Nudging a minibinder across a NUDIX hydrolase

The target is a NUDIX hydrolase from Leuconostoc.

Target sequence: MNKIKMEQKNISYKSLIYQNQTILSSATVIILDDSKVLVGWNTWREQWELPSGHIEPGEKPIDAALRETSEEVHLNLNHIAYLDSFSVQRSTNEREHLRVVYVSHVNSSVSKEFIYNASEDENNKTQWIPLIQILNMANIDYSDWYILKALYKQLRV

Starting binder sequence: MAAVRRVLRRFRKFLRDVQSNFVSIRDLETGESVTVPIKNTITPEKTREKQAQFARELREALRKAAEQ

In silico complex, binder last:
């Protein structure tokens, strides 16, 4: 089975197409340590979610991803690779928006020492959860499940 | 400033969650889409409690920013 390269020095083709989107967008980073993914608990929705945030006017998707990771989970990522983009809509009262997703591999010493609860909401918890376990959970955001399933297929472990 | 931005980001996320009724995903290459319903609705009472919480957190963040 061929291994999928998850580390890239440059932004992927799909990311280049969407860097200058006029559509309202959000950016997400899947943070991996080996086979574990960093997720946060959404207490009012009672579900696990990937760190994600709105892309601000004039901000490139990759910069938004890095800023949100620093602000939300307090990690400064050194290596980040484009994974995929897709449109999401959550209500008939809003237009669909572009979601841009990146992947970053981090050092395992980081994952062993942290469960972050340092977000602005004391009830939000972060946890490292094995990817295969997340894909079998009932309480994960569907659009996060969707992209995590795509990642799992690419990793082919 | 960073604290203010974090409070506003969390508030926007909360409002999105309150308004969400489904998740519809469209693959940009194939145009294929899937829509699934969301049943976990946040009650009006919890919405009011969270709005008050965010207002307090925003006031505190603004107060700290003004002290610098």
């Amino acid at each position: 089975m061929n291994k999928i390269k998850m580390e890239q020095k440059n932004i992927s083709y799909k990311s280049l197409i969407y860097q200058n989107q006029t559509i309202l967008s959000s950016a997400t980073v899947i943070i991996l340590d080996d086979s574990k993914v960093l997720v946060g608990w959404n207490t009012w929705r009672e579900q696990w979610e990937l760190p994600s945030g709105h892309i601000e006017p004039g901000e490139k998707p990759i910069d938004a991803a890095l800023r949100e990771t620093s602000e939300e989970v307090h990690l400064n990522l050194n290596h980040i690779a484009y994974l995929d983009s897709f449109s999401v809509q959550r209500s008939t009262n809003e237009r669909e928006h572009l979601r841009v997703v990146y992947v970053s591999h981090v050092n395992s010493s980081v994952s062993k020492e942290f469960i972050y609860n340092a977000s602005e909401d004391e009830n939000n918890k972060t946890q490292w959860i094995p990817l295969i376990q997340i894909l079998n959970m009932a309480n994960i955001d569907y659009s996060d499940w969707y992209i995590l399933k795509a990642l799992y297929k690419q990793l082919r472990v | 400033m960073a604290a203010v931005r974090r409070v506003l980001r969390r508030f926007r996320k909360f409002l999105r969650d309150v308004q969400s009724n489904f998740v519809s995903i469209r693959d940009l290459e194939t145009g294929e889409s899937v829509t699934v319903p969301i049943k976990n609705t946040i009650t009006p009472e919890k919405t009011r409690e969270k709005q008050a919480q965010f207002a307090r957190e925003l006031r505190e963040a603004l107060r700290k920013a003004a002290e610098q």

Everything said here about binding comes from computed structures and predicted outcomes, with nothing measured.

The first variant introduced K13→S and N21→W into the binder, which was predicted to impair binding. K13, on the binder's first helix, had formed a salt bridge with the target's E49, and the short serine only grazed N42 and R45. The tryptophan kept loop position 21's backbone hydrogen bond to the target's R90 but added nothing. The binder also shifted, so neither mutation could be blamed alone.

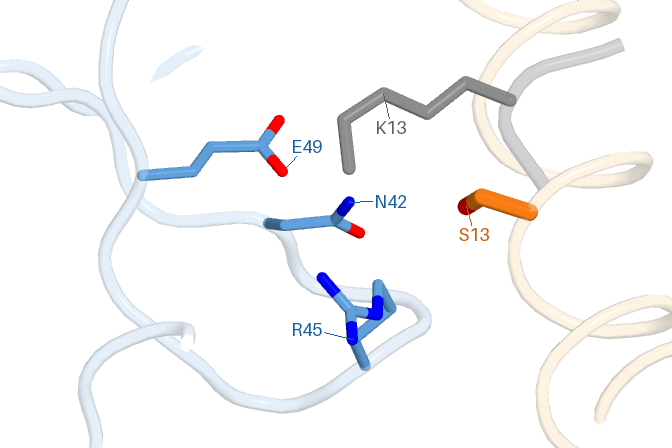
K13→S near the target's N42, R45 and E49, with the old side chain gray, the new one orange and target residues blue. Each close-up shows one of several predicted models, with close polar atoms joined by dashes; a bond that most other predictions lack is treated as absent in the text.

The binder with N21→E and L28→P was a comparable predicted hit to the starting design. The glutamate kept the backbone bond to the target's R90 and added contacts with S91 and T92. Proline, in the loop after the binder's first strand, traded leucine's packing against the target's S85, F86 and L98 for a contact with K14. Gains and losses may have cancelled, and neither mutation was kept.

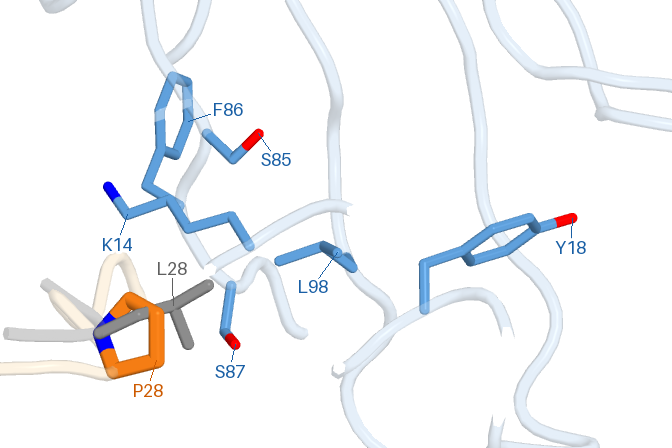
L28→P near the target's K14, S85, F86 and L98.

My read on the prediction for K13→L with V34→L: probably no real difference. Position 13 again lost its salt bridge to the target's E49, while position 34, on the second strand, moved from the target's Y142 to W145 and Y146. The binder shifted, bringing its R10 and F11 against the target's W44. The bridge from K13 was apparently dispensable in this setting. The starting design stayed.

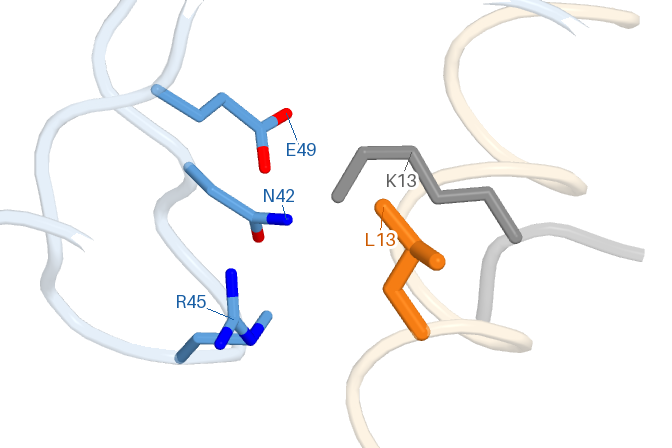
K13→L near the target's N42, R45 and E49.

Introducing E29→R and I38→L had no appreciable effect on predicted binding. In the binder's loops, E29 had lacked a steady partner, and arginine found a salt bridge with the target's D84. Leucine at 38, however, lost most of isoleucine's contact with the target's R45, perhaps offsetting that gain. Both were set aside.

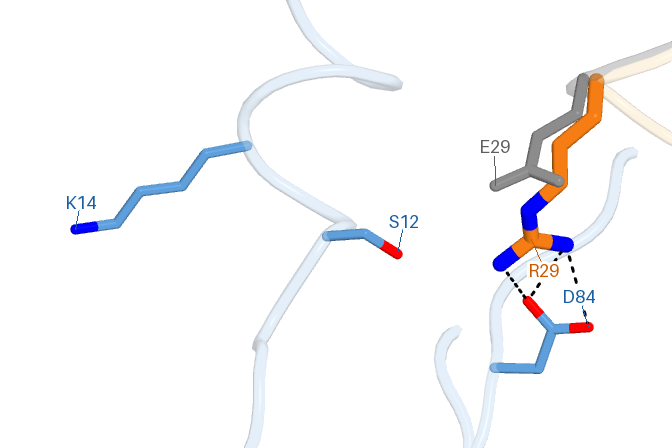
E29→R near the target's S12, K14 and D84.

The binder with S20→T and S24→A was a stronger predicted hit than the starting design. Threonine, with its extra methyl group, rested against the target's R90, which serine had only brushed. Alanine kept the first strand's backbone bond to the target's Q89, and the neighboring I25 traded a contact with Y142 for one with V88. A snugger fit along this strand may explain the gain, though the credit is shared. This became the best design so far.

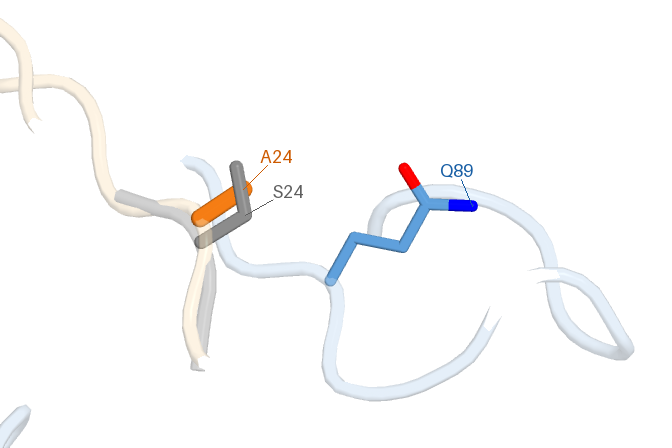
S24→A beside the target's Q89.

For N21→E with I25→V, the prediction read as a large loss in affinity. The variant could not be placed reliably on the target, so there were no new contacts to inspect. The binder's I25 had nestled among the target's F86, V88, S143 and Y146. Since N21→E had been tolerated in another pairing, I suspect valine was too short for this largely hydrophobic site.

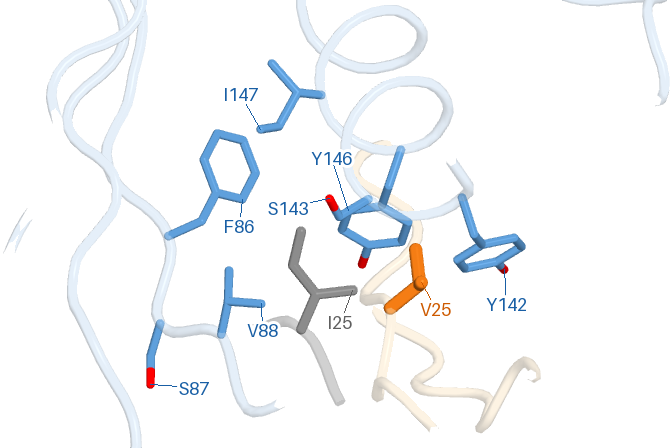
I25→V, laid onto the earlier design's pose, among the target's F86, V88, S143 and Y146.

When introduced into the binder, F14→L and K50→S weakened modelled binding. Both positions, one on each helix, still touched the target's W44. But leucine offered the tryptophan no aromatic ring, and serine gave up lysine's salt bridge with the target's E122. Either change could have mattered, and both were dropped.

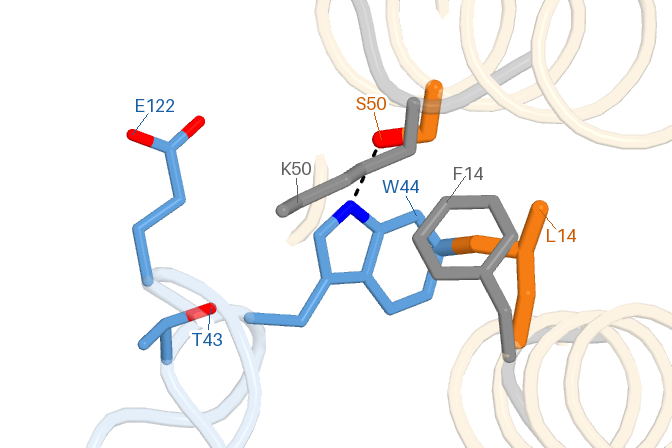
K50→S and F14→L around the target's T43, W44 and E122.

The variant with L28→P and E29→K was a weaker predicted hit than the best design so far. Lysine turned a like-charge encounter with the target's D84 into a salt bridge. Proline, though, has no backbone NH, and it lost leucine's hydrogen bond to the target's S85 and its packing on S85 and F86, touching L16 instead. That bond was absent from the starting design, which may be why proline had been tolerated there.

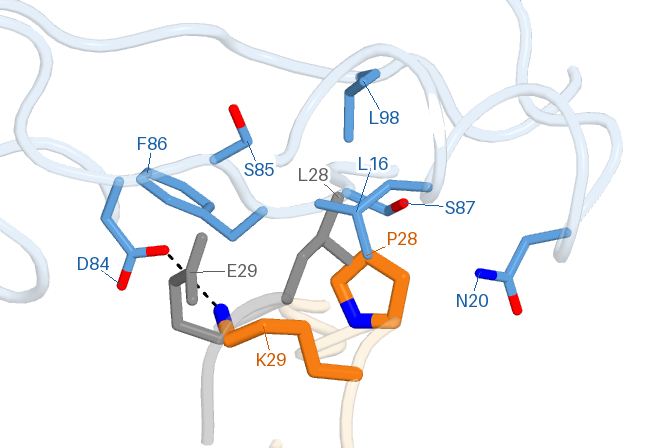
L28→P and E29→K near the target's L16, D84, S85 and F86.

My read on E29→R with V36→K: probably a gain in predicted affinity. Arginine replaced the repulsion from the target's D84 with a salt bridge and a backbone hydrogen bond, this time with the binder's L28 and I38 intact. Lysine, on the second strand, leaned on the target's Y142 as valine had. The binder's R6 and V7 also gained contacts with the target's N124 and W44. The charge reversal is a tempting explanation, but it was never tested alone. Both mutations joined the best design so far.

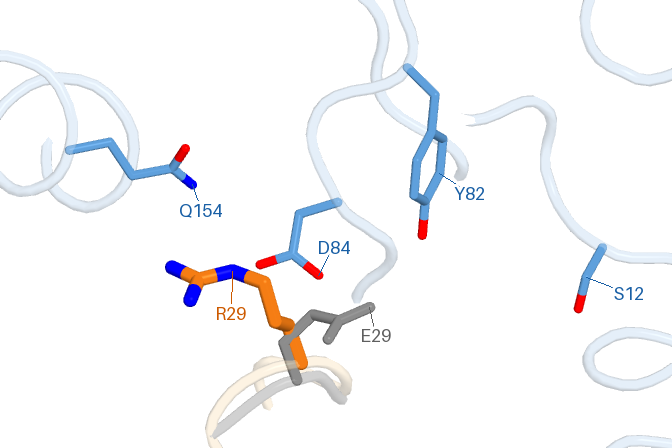
E29→R near the target's S12, Y82, D84 and Q154.

Adding R26→V and Q53→K left predicted binding about the same. Valine preserved the first strand's backbone bond to the target's S87 but lost the salt bridge to E96. On the second helix, lysine stayed against the target's W44 and exchanged a hydrogen bond to T43 for a salt bridge with E122. It looked like an even trade, and neither was kept.

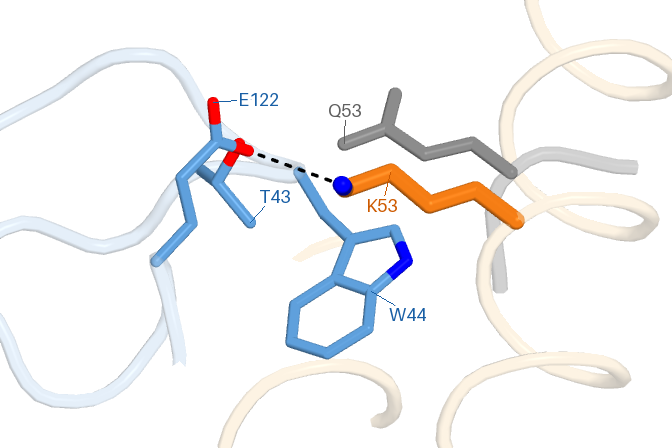
Q53→K near the target's T43, W44 and E122.

The binder with I25→M and K64→S was predicted to be a comparable hit to the best design so far, and did not replace it. Methionine still packed against the target's F86, V88, S143 and Y146, and reached I147 in place of Y142, supporting the idea that this site needs a sizeable hydrophobic side chain. Serine lost the binder's salt bridge from K64 to the target's D121, at no evident net cost.

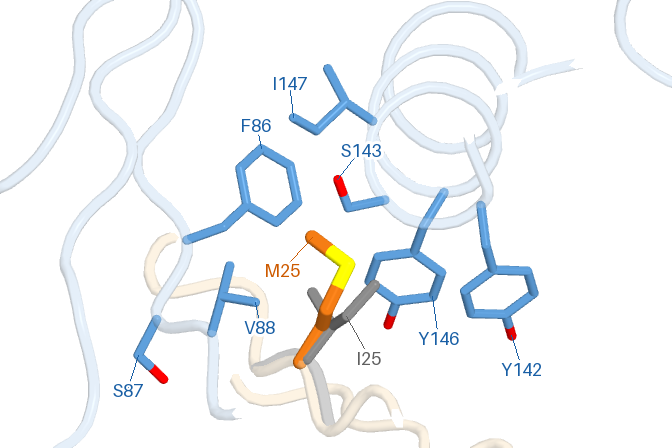
I25→M among the target's F86, V88, Y142, S143, Y146 and I147.

For R9→A with Q53→M, the prediction pointed to a loss in affinity. R9, on the binder's first helix, had paired with the target's E68, E71 and E72, an acidic cluster that alanine could not engage. Methionine gave up glutamine's contacts with the target's T43 and W44, and the binder shifted. Losing the arginine seems a likely cause, although position 53 may have contributed.

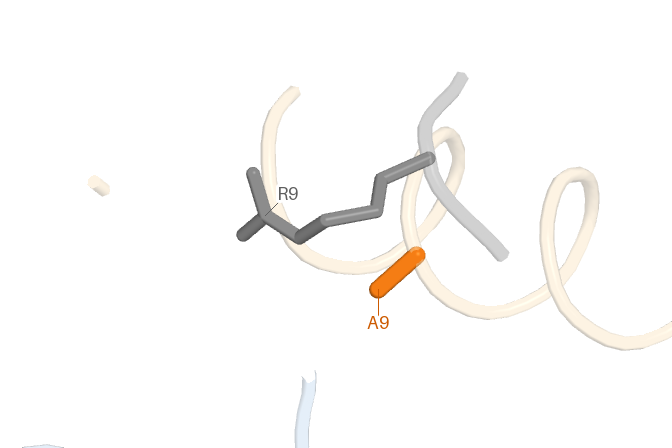
R9→A, with the old binder laid onto the new pose and no target residue close enough to draw.

Introducing R5→L and F22→R impaired predicted binding. Leucine lost the first helix's salt bridge to the target's E71, and as the binder shifted, its R6 left the target's E72 and N124. Arginine at 22 kept phenylalanine's packing along the target's Q89 to T92 and even added hydrogen bonds. The contacts therefore point more toward position 5.

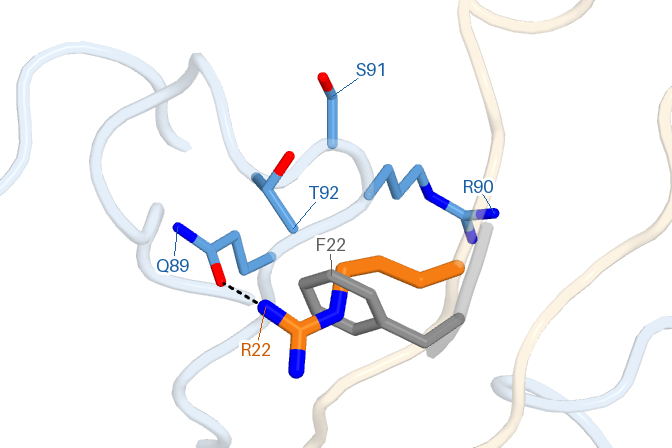
F22→R along the target's Q89, R90, S91 and T92.

The variant with R5→Q and R26→Q was a weaker modelled hit than the best design so far. The neutral glutamines lost the salt bridges to the target's E71 and E96, though the backbone bond to S87 survived. The binder shifted, and its R6 again lost its partners. Because valine had been tolerated at 26, the common suspect was the missing positive charge at position 5.

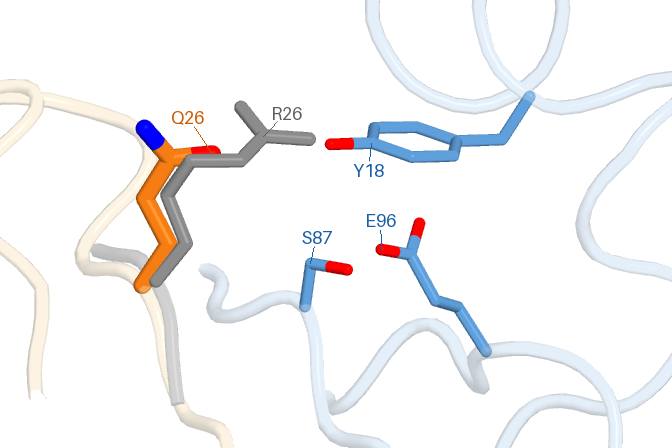
R26→Q near the target's Y18, S87 and E96.

My read on D17→W with V23→S: probably a large loss in predicted affinity. Tryptophan, late in the first helix, still lay against the target's R45 but could not replace aspartate's salt bridge. On the first strand, the small polar serine lost valine's contact with the target's Y142. The binder shifted and its R5 lost the target's E71, perhaps because two separate footholds had weakened together.

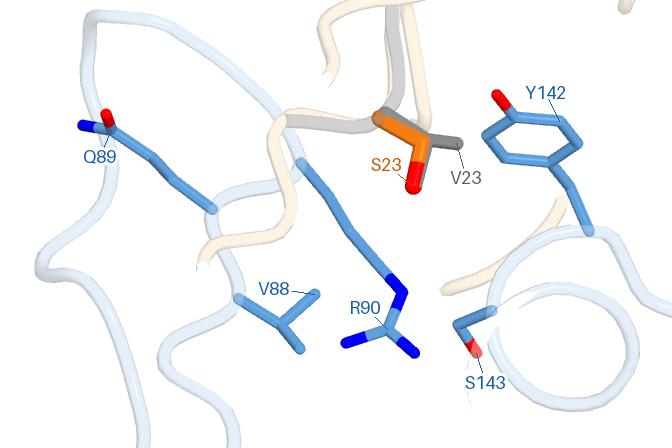
V23→S near the target's Q89, R90, Y142 and S143.

When introduced into the binder, R10→Q and E57→L reduced predicted binding. R10 had been a hub on the first helix, with salt bridges to the target's E49 and E72 and hydrogen bonds to W41, N42 and N123. Glutamine, shorter and uncharged, kept only the packing against W44. Leucine at 57, on the second helix, touched the target's W44 as glutamate had, so R10 was probably the greater loss.

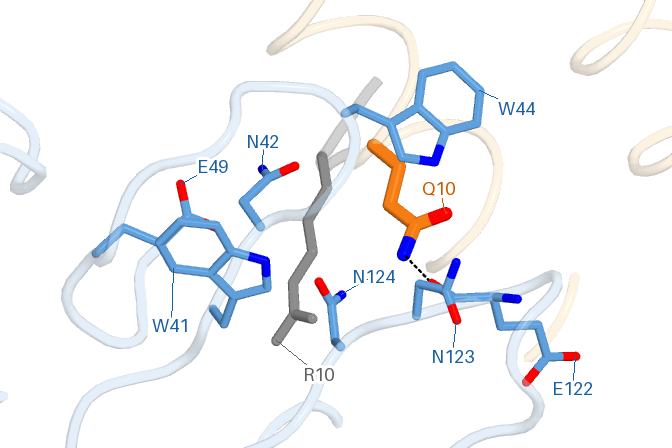
R10→Q near the target's W41, N42, W44, E49 and N123.

The binder with R10→H and F14→L was a far weaker predicted hit than the best design so far. Histidine lost arginine's whole network and merely grazed the target's N124. Leucine kept contact with the target's W44 but lost R45, and the binder shifted. Shrinking two side chains a helical turn apart probably left this face of the helix with too little grip.

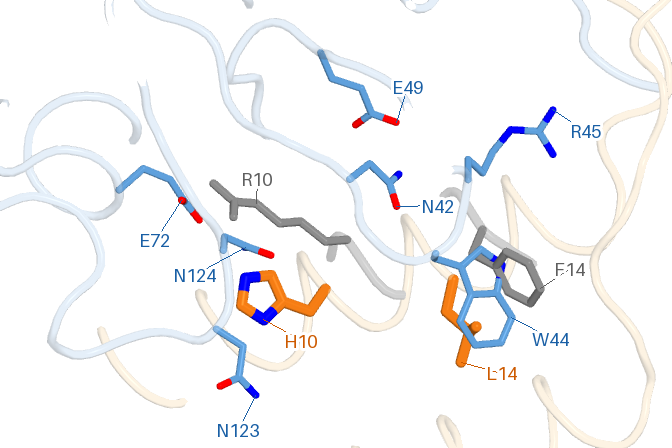
R10→H and F14→L near the target's W44, R45, E49, E72 and N124.

For A24→V with E57→W, my read was a probable loss in computed affinity. Valine kept the backbone bond to the target's Q89. Tryptophan left the target's W44, where glutamate had sat, for the loop spanning D121 to N123. The binder shifted, and its R6 and V7 lost contacts with the target's N124 and W44. The bulky ring may have forced that move, but the contacts did not settle it.

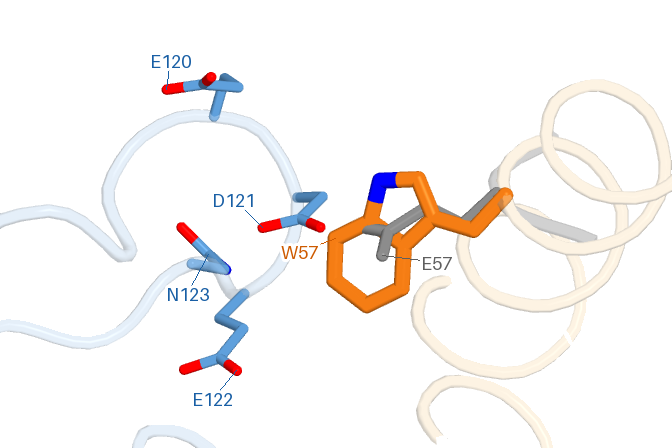
E57→W near the target's E120, D121, E122 and N123, with the old binder laid onto the new pose.

Introducing F14→L and D17→Q sharply impaired predicted binding. Both binder positions lost contact with the target's R45 and touched only W44, and neutral glutamine could not supply aspartate's salt bridge. The binder shifted, pulling its R5 and R6 off the target's E71 and E72. Every variant with F14→L or without D17 had fared worse, suggesting that both residues help seat the helix, though neither was changed alone.

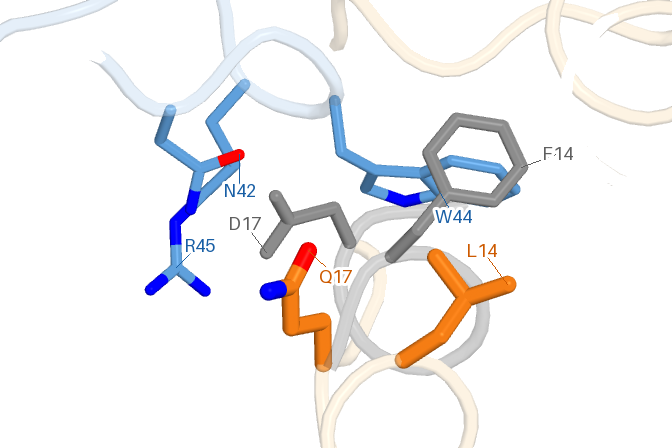
D17→Q and F14→L near the target's N42, W44 and R45, with the old binder laid onto the new pose.

The best design overall carried S20→T, S24→A, E29→R and V36→K. It had a confidently modelled interface and was predicted to bind far better than the starting design.

Final binder sequence: MAAVRRVLRRFRKFLRDVQTNFVAIRDLRTGESVTKPIKNTITPEKTREKQAQFARELREALRKAAEQ

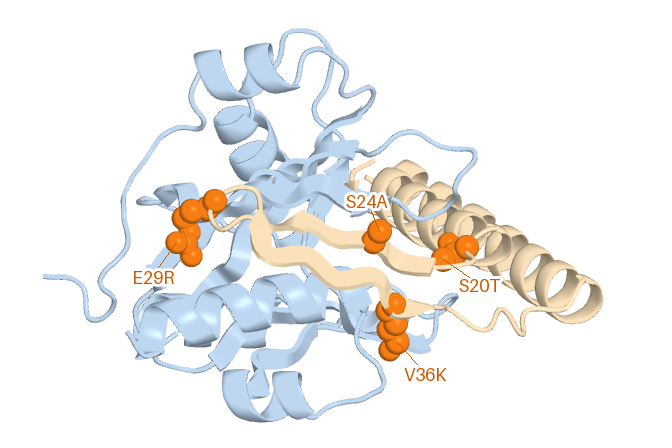
The whole final complex, with the target pale blue, the binder pale orange and the side chains that differ from the start as orange spheres.

For this target, the predictions favor a binder that holds on with both a helix and a strand. The first helix does best with arginines at 5, 9 and 10, facing the target's acidic E49, E68, E71 and E72. It also favors an aromatic residue at 14 against the target's W44 and R45, and an acidic one at 17 to pair with R45. The second helix helps surround W44 through binder positions 50, 53, 54 and 57.

Along the strand, the predictions favor backbone hydrogen bonds to the target's S85, S87, Q89 and R90, with threonine at binder position 20 and alanine at 24. Position 23 suits a hydrophobic side chain against the target's Y142, and 25 a larger one, isoleucine or methionine, against F86, V88 and Y146. Arginine at 29, opposite the target's D84, did well alongside lysine at 36.

The changes to avoid, all inferred from paired mutations, are removing the charges at 5, 9, 10 or 17, shrinking 14, 23 or 25, putting tryptophan at 57, and placing proline at 28 once its backbone bonds to the target.